# Shaping a minibinder against Cas2

The target is the CRISPR-associated endoribonuclease Cas2, from the Terrabacteria group: MARRRHLIAYDICEPRRLRQVCKVMEAYGTRLQYSVFLCDLSELELVQWRSDIHVVMDYREDSVVMIDLGTTGSAAAVTQLGKPRTLPTSGTTVL

The starting design is a 72-residue minibinder: MERPFSELSEEEKRKAKAKFLEAISEDPEEALKNPEIIDALVYMFSRGFPYPEELAAVLSRLGNFEFFGERQ

Computed backbone of the complex, before any changes:
Amino acid sequence: MARRRHLIAYDICEPRRLRQVCKVMEAYGTRLQYSVFLCDLSELELVQWRSDIHVVMDYREDSVVMIDLGTTGSAAAVTQLGKPRTLPTSGTTVL
Amino acid sequence: MERPFSELSEEEKRKAKAKFLEAISEDPEEALKNPEIIDALVYMFSRGFPYPEELAAVLSRLGNFEFFGERQ
Repeated sequence: MARRRHLIAYDICEPRRLRQVCKVMEAYGTRLQYSVFLCDLSELELVQWRSDIHVVMDYREDSVVMIDLGTTGSAAAVTQLGKPRTLPTSGTTVL
Repeated sequence: MERPFSELSEEEKRKAKAKFLEAISEDPEEALKNPEIIDALVYMFSRGFPYPEELAAVLSRLGNFEFFGERQ
């Protein structure tokens, strides 16, 4: 199953839950900005992620959004996500 | 080189939001391949939540959007 790229953002109201949500997100992808992650997920990984996030978030107080960006064949578009176009391209990547 | 969304004035941001909502409404899947649209989304999310309800409605039509939490 091919991985699809996902932009995931969240707003977690309680600090303990925020840490737990961040741990989940770090296991699945890369932080782009505060509370915004980029995750390349297969169908299986997506099912697992849904289960993990369900356990740690509070549906009444917290919000999580996931946007499916499509197949990972769009690598050029990905390098522009969440950052100004000032990234060094000379072989040294800060992020 | 175009300026990052975060450097725009409030008026420029309002205008940019209106334009990206229009583009997403017309063809959500194609719009999500546009780096400028993605940059705007990332910026909006990083400045604290919420996002426009119109975005959620449009993207849900294609299965490109999933919301976890209590509906607004």

The site centers on target strands bearing hydrophobic Leu7, Val36, Val65, Ile67 and Leu69, alongside charged residues such as Arg50 and Asp68. The binder rests helices on this surface and pairs a short strand with the target's backbone at Val64 and Met66. All structures and binding outcomes here are computed predictions, not measurements. Each mutant is compared with the incumbent, the best design so far.

## 1. Y51E

What happens when Y51E puts an acid in a binder loop? The mutant is predicted to bind more weakly. Tyr51 rests on target Val65, and glutamate probably suits that nonpolar partner poorly. The mutant cannot be placed reliably, so its contacts are unknown.

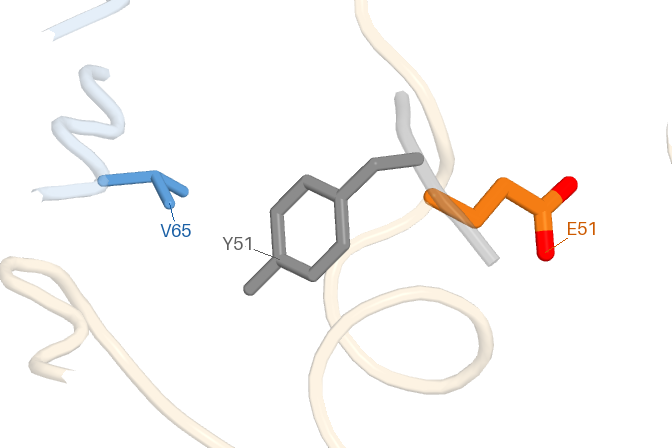
Y51E beside target Val65, with the old side chain gray, the new one orange and target residues blue. Only one of the repeated predictions is pictured each time, with dashes for its possible hydrogen bonds; the text goes by what most predictions agree on, which may be fewer bonds.

## 2. G69W

How does the much bulkier loop residue of G69W fare? Predicted binding is reduced. Binder Gly69 only grazes target Met57, Tyr59 and Asp62. The new arrangement is uncertain, but tryptophan may lack room or disfavor a bend that glycine allows.

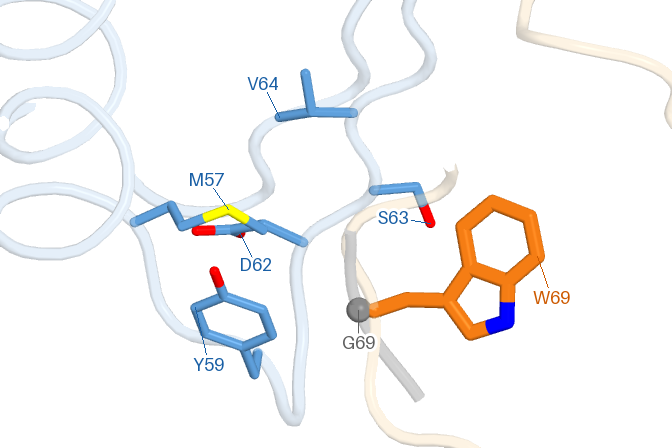
G69W near target Met57, Tyr59 and Asp62.

## 3. F45H

Can F45H trade one ring for another in the binder's third helix? The predicted effect is negative. Phe45 covers target Ala9, Val65 and Ile67. No dependable pose emerges, though these side chains plausibly offer little to histidine's polar nitrogens.

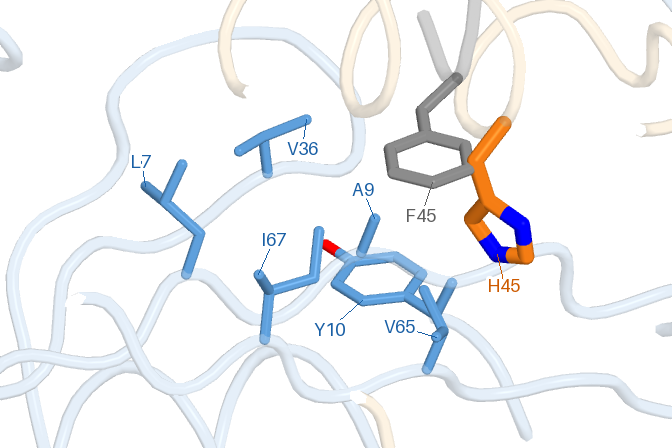
F45H among target Ala9, Val65 and Ile67.

## 4. L32H

What does L32H do in the binder's second helix? It is predicted to destabilize the complex. The leucine lies against target Ile67 and Leu69. Histidine's placement is unresolved, but a flat, polar ring is probably a poorer match for these aliphatic partners.

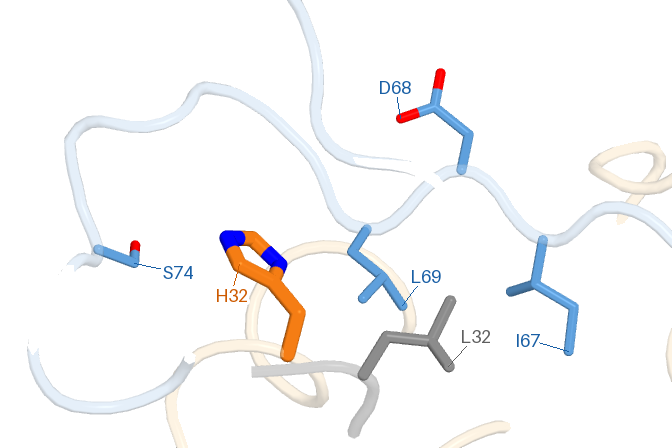
L32H overlaid on the incumbent's pose, near target Ile67 and Leu69.

## 5. M1V/F45Q/F49I

What follows from combining M1V/F45Q/F49I? This is a poorer predicted binder, with no reliable pose. Binder Met1 has no stable contact, whereas Phe45 covers the hydrophobic strands and loop residue Phe49 meets target Asp11, Ser63 and Val65. Losing both rings is a likely cause, although the substitutions cannot be separated.

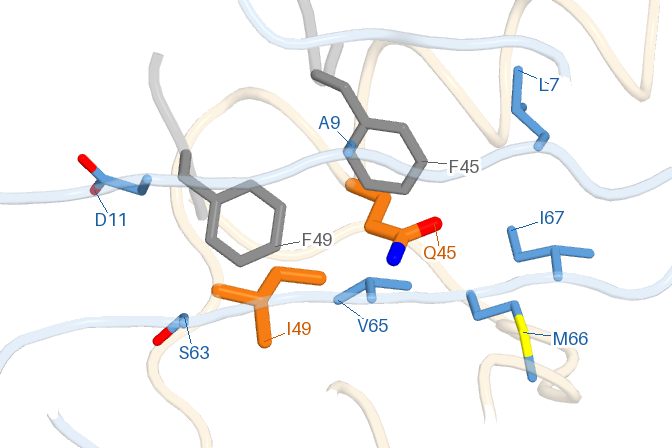
F45Q/F49I overlaid on the incumbent's pose, near target Asp11, Val65 and Ile67.

## 6. L41Y/F45L/E66Y

Does redistributing aromatic rings through L41Y/F45L/E66Y help? Predicted binding is reduced. In the incumbent, helical Leu41 and Phe45 both touch target Ile67, while strand residue Glu66 forms a salt bridge with target Arg50. Tyrosine cannot keep that charge pair, and the helix may fit less well, but the mutant's geometry is uncertain.

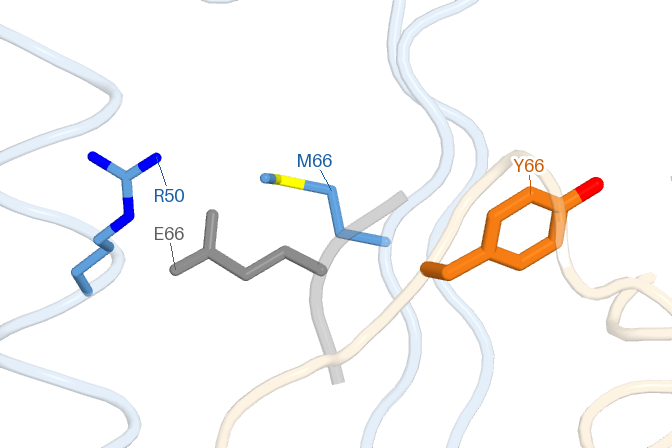
E66Y overlaid on the incumbent's pose, beside target Arg50 and Met66.

## 7. P4F/G69V/E70Q

How do the loop substitutions P4F/G69V/E70Q fare? The mutant is predicted to bind more weakly, and its contacts are unresolved. Binder Pro4 has no lasting partner, and Glu70 bonds to target Tyr59 through backbone atoms that glutamine also has. Branched valine might restrict the loop at Gly69, though it is not tested alone.

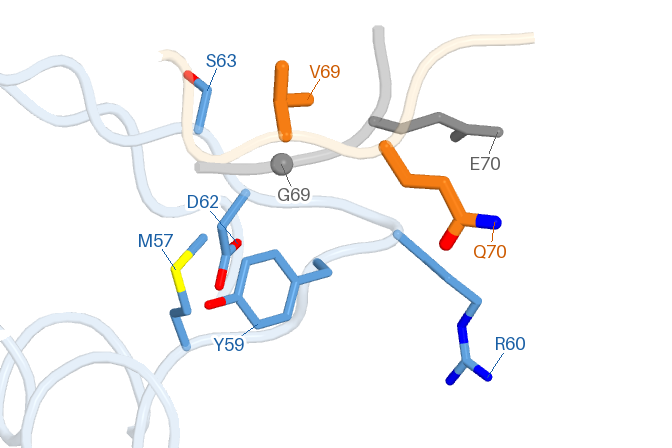
G69V/E70Q near target Met57, Tyr59 and Asp62.

## 8. I38W

What comes of enlarging a third-helix residue with I38W? The predicted effect is negative. Binder Ile38 nestles against target Leu69 and Leu81. Tryptophan is also hydrophobic, so size or shape may be the problem, though there is no trustworthy pose to confirm crowding.

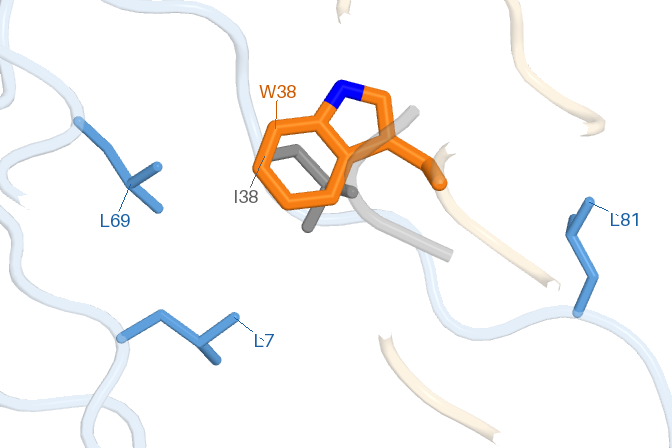
I38W among target Leu7, Leu69 and Leu81.

## 9. F45L/S46E/E66S

What if F45L/S46E/E66S alters helix and strand together? The combination is predicted to destabilize the complex, leaving the pose in doubt. It removes the binder's Phe45 ring, adds charge where Ser46 meets target Gln33, and gives up the acid facing target Arg50. Any of these could contribute.

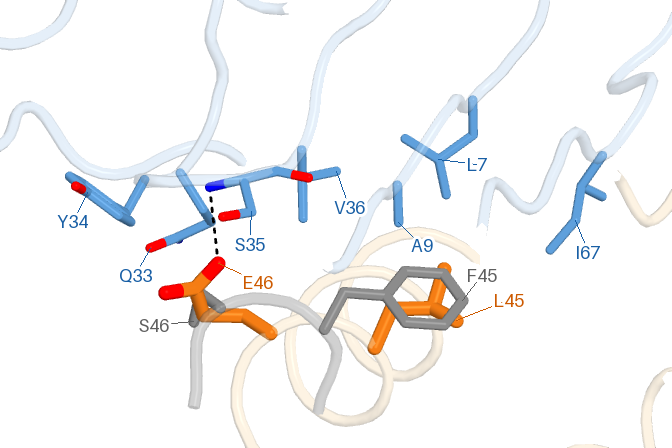
F45L/S46E near target Ala9, Gln33 and Ile67.

## 10. V42Y

Is V42Y a useful change to the third helix? It gives a poorer predicted binder. The binder's compact Val42 sits among target Leu7, Gln33 and Val36. Tyrosine's contacts cannot be established, but its longer side chain may hold the helix away from the surface.

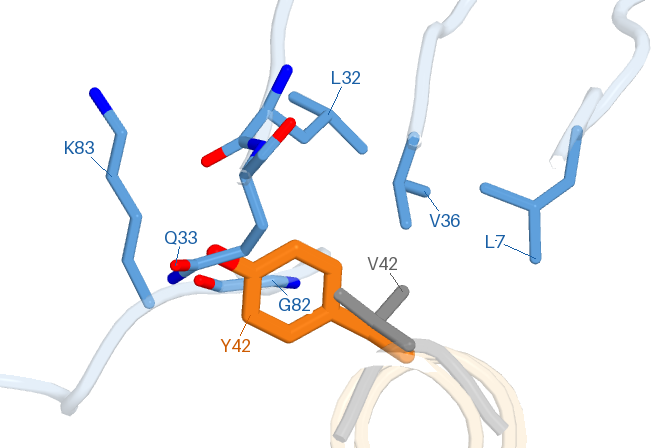
V42Y overlaid on the incumbent's pose, near target Leu7, Gln33 and Val36.

## 11. P35R/E36D/F68Y

How does the complex respond to P35R/E36D/F68Y? Predicted binding is reduced. In the binder's third helix, Pro35 touches target Gln80 and Glu36 has no regular partner. On its strand, Phe68 lies against target Trp49, Arg50, Met57 and Val64. A long arginine or an added hydroxyl could disturb these fits, but without a settled pose the cause remains open.

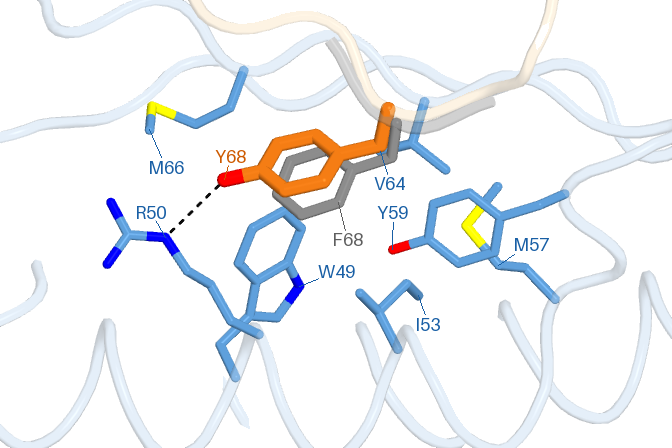
F68Y among target Trp49, Arg50, Met57 and Val64.

## 12. P4F/D39Y/S46H

What do the aromatic rings of P4F/D39Y/S46H bring? The mutant is predicted to bind more weakly. Binder Pro4 has no stable contact, while in the third helix Asp39 skims target Gln80, Leu81 and Gly82, and Ser46 meets target Gln33. Extra bulk may unseat this helix, although the new geometry is unclear.

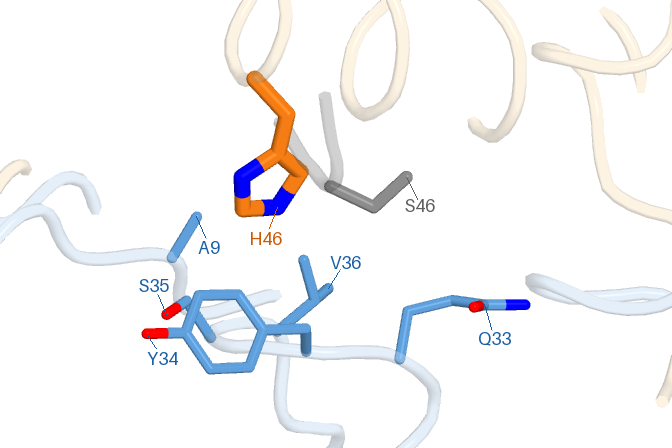
S46H overlaid on the incumbent's pose, near target Gln33, Ser35 and Val36.

## 13. E36Q

Does removing a third-helix charge with E36Q matter? Predicted binding is improved, and this mutant becomes the incumbent. Neither Glu36 nor Gln36 steadily contacts the target. Elsewhere, binder Val42 gains contact with target Leu32, and binder Pro35 loses target Gln80. The helix may settle differently, but the contacts do not clearly explain the gain.

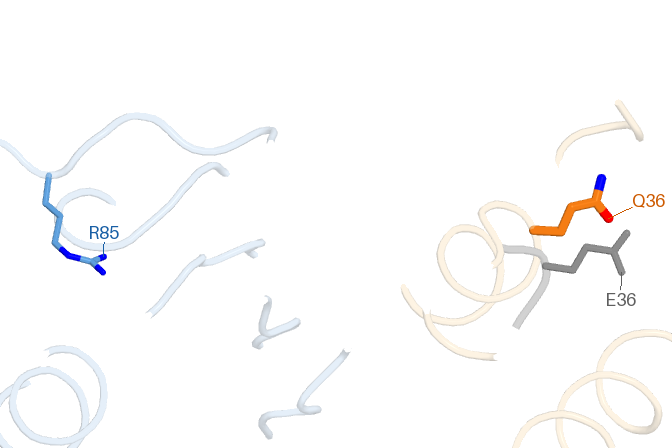
E36Q with target Arg85.

## 14. E66M

What happens when E66M makes a strand residue nonpolar? The predicted effect is negative. The new methionine keeps both the backbone hydrogen bond and the packing with target Met66, but loses the salt bridge to target Arg50. Because this substitution comes alone, it suggests that the charge pair adds something beyond strand pairing.

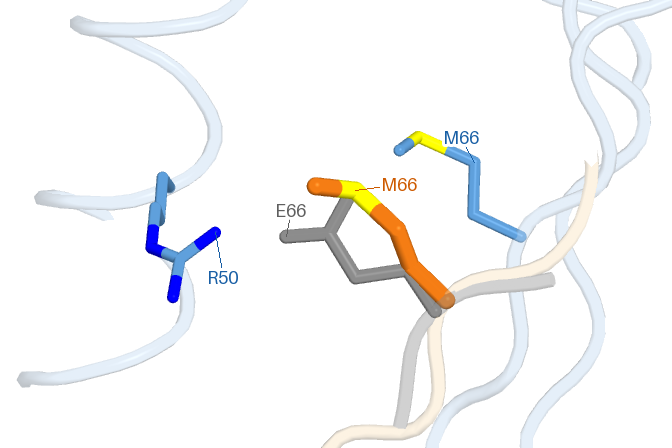
E66M beside target Arg50 and Met66.

## 15. F68L

How does F68L, removing a ring from the same strand, compare? Predicted binding is essentially unchanged, and the incumbent stays. Leucine preserves the contacts with target Trp49, Met57 and Val64, including the backbone bond to Val64, and also reaches target Tyr59. Nonpolar bulk seems sufficient here, even without aromaticity.

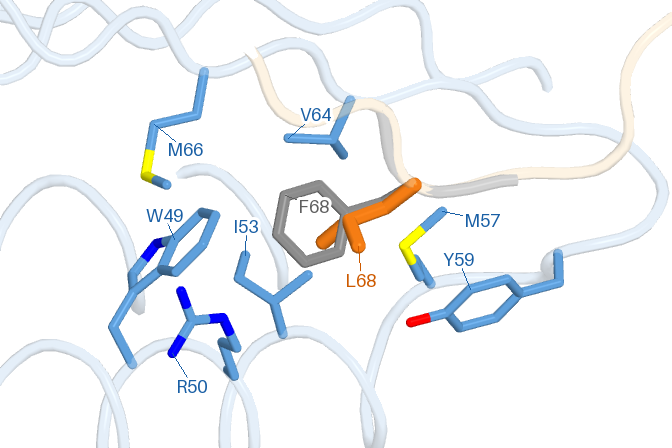
F68L among target Trp49, Met57, Tyr59 and Val64.

## 16. N34L/N64R/R71P

What do the loop substitutions N34L/N64R/R71P do? The mutant is predicted to bind far more tightly and becomes the incumbent. Binder positions 34 and 71 have no persistent contacts before or after. Arg64 keeps asparagine's hydrogen bonds to the backbone of target Asp68 and now also packs against that residue.

Arginine may suit this acidic neighbor, although it also approaches the positive target Arg4. Meanwhile, binder Phe45 loses contact with target Leu7 and Ala9, and binder Phe49 with Ala9. Leucine and proline might affect the binder's own shape, so no single substitution earns the credit.

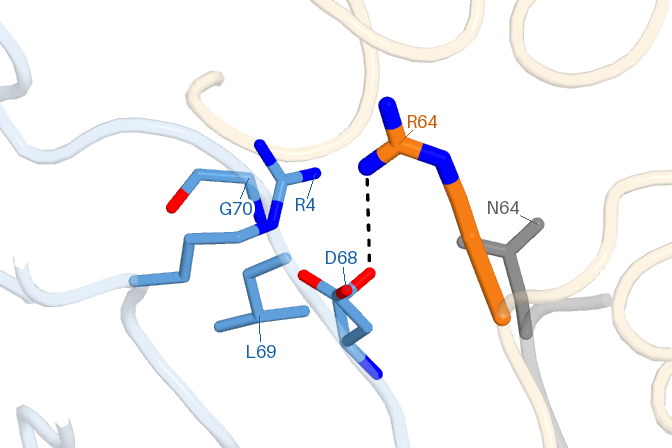
N64R near target Arg4 and Asp68.

## 17. D39E/Y51H/G69R

Where does D39E/Y51H/G69R take the design? It is a far poorer predicted binder, so the incumbent stays. Binder position 39 has no steady contact either way. His51 loses tyrosine's packing against target Val65, and Arg69 merely brushes target Tyr59, Asp62 and Ser63. Lost packing and lost glycine flexibility would both fit the earlier mutants, but their shares are unknown.

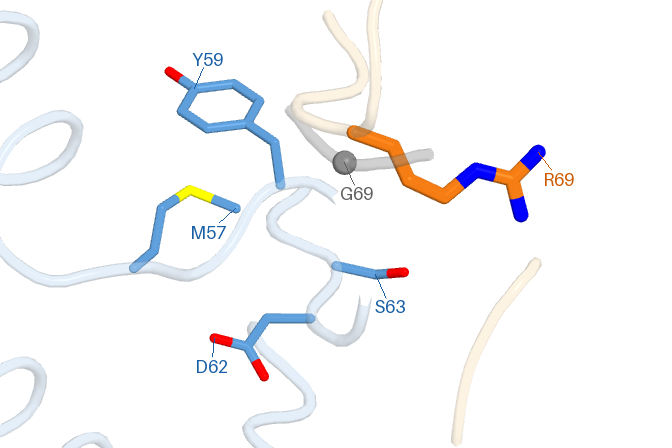
G69R near target Tyr59, Asp62 and Ser63.

## What this target wants from a binder

The best design carries N34L/E36Q/N64R/R71P and is predicted to bind far more tightly than the start: MERPFSELSEEEKRKAKAKFLEAISEDPEEALKLPQIIDALVYMFSRGFPYPEELAAVLSRLGRFEFFGEPQ

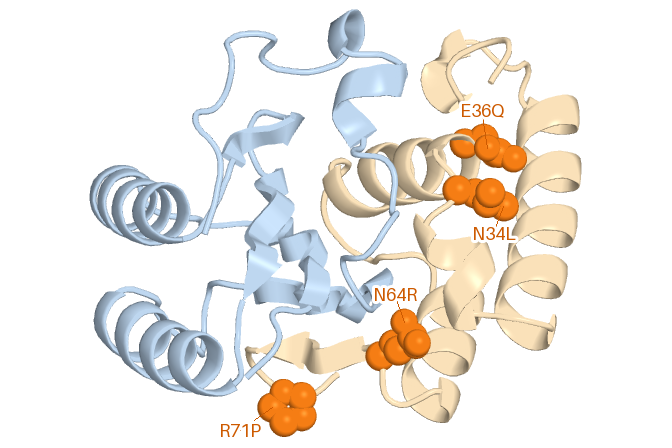
The final complex, with the target pale blue, the binder pale orange and side chains that differ from the start as orange spheres.

The predictions favor a closely fitted hydrophobic face. Binder Leu32 and Ile38 supply aliphatic side chains for target Leu69, and compact Val42 meets target Leu7 and Val36. The binder's aromatic Phe45, Phe49, Tyr51, Phe65 and Phe67 gather around target Val65.

They also favor backbone pairing with target Val64, Met66 and Asp68, supported by glutamate at binder position 66 for target Arg50 and phenylalanine or leucine at binder position 68. In the binder, Gln36 is preferred to glutamate, and Leu34, Arg64 and Pro71 are favored as a set.

The predictions argue against polar replacements at binder positions 32, 45 and 51, large rings at 38 and 42, losing the acid at 66, and adding bulk at Gly69.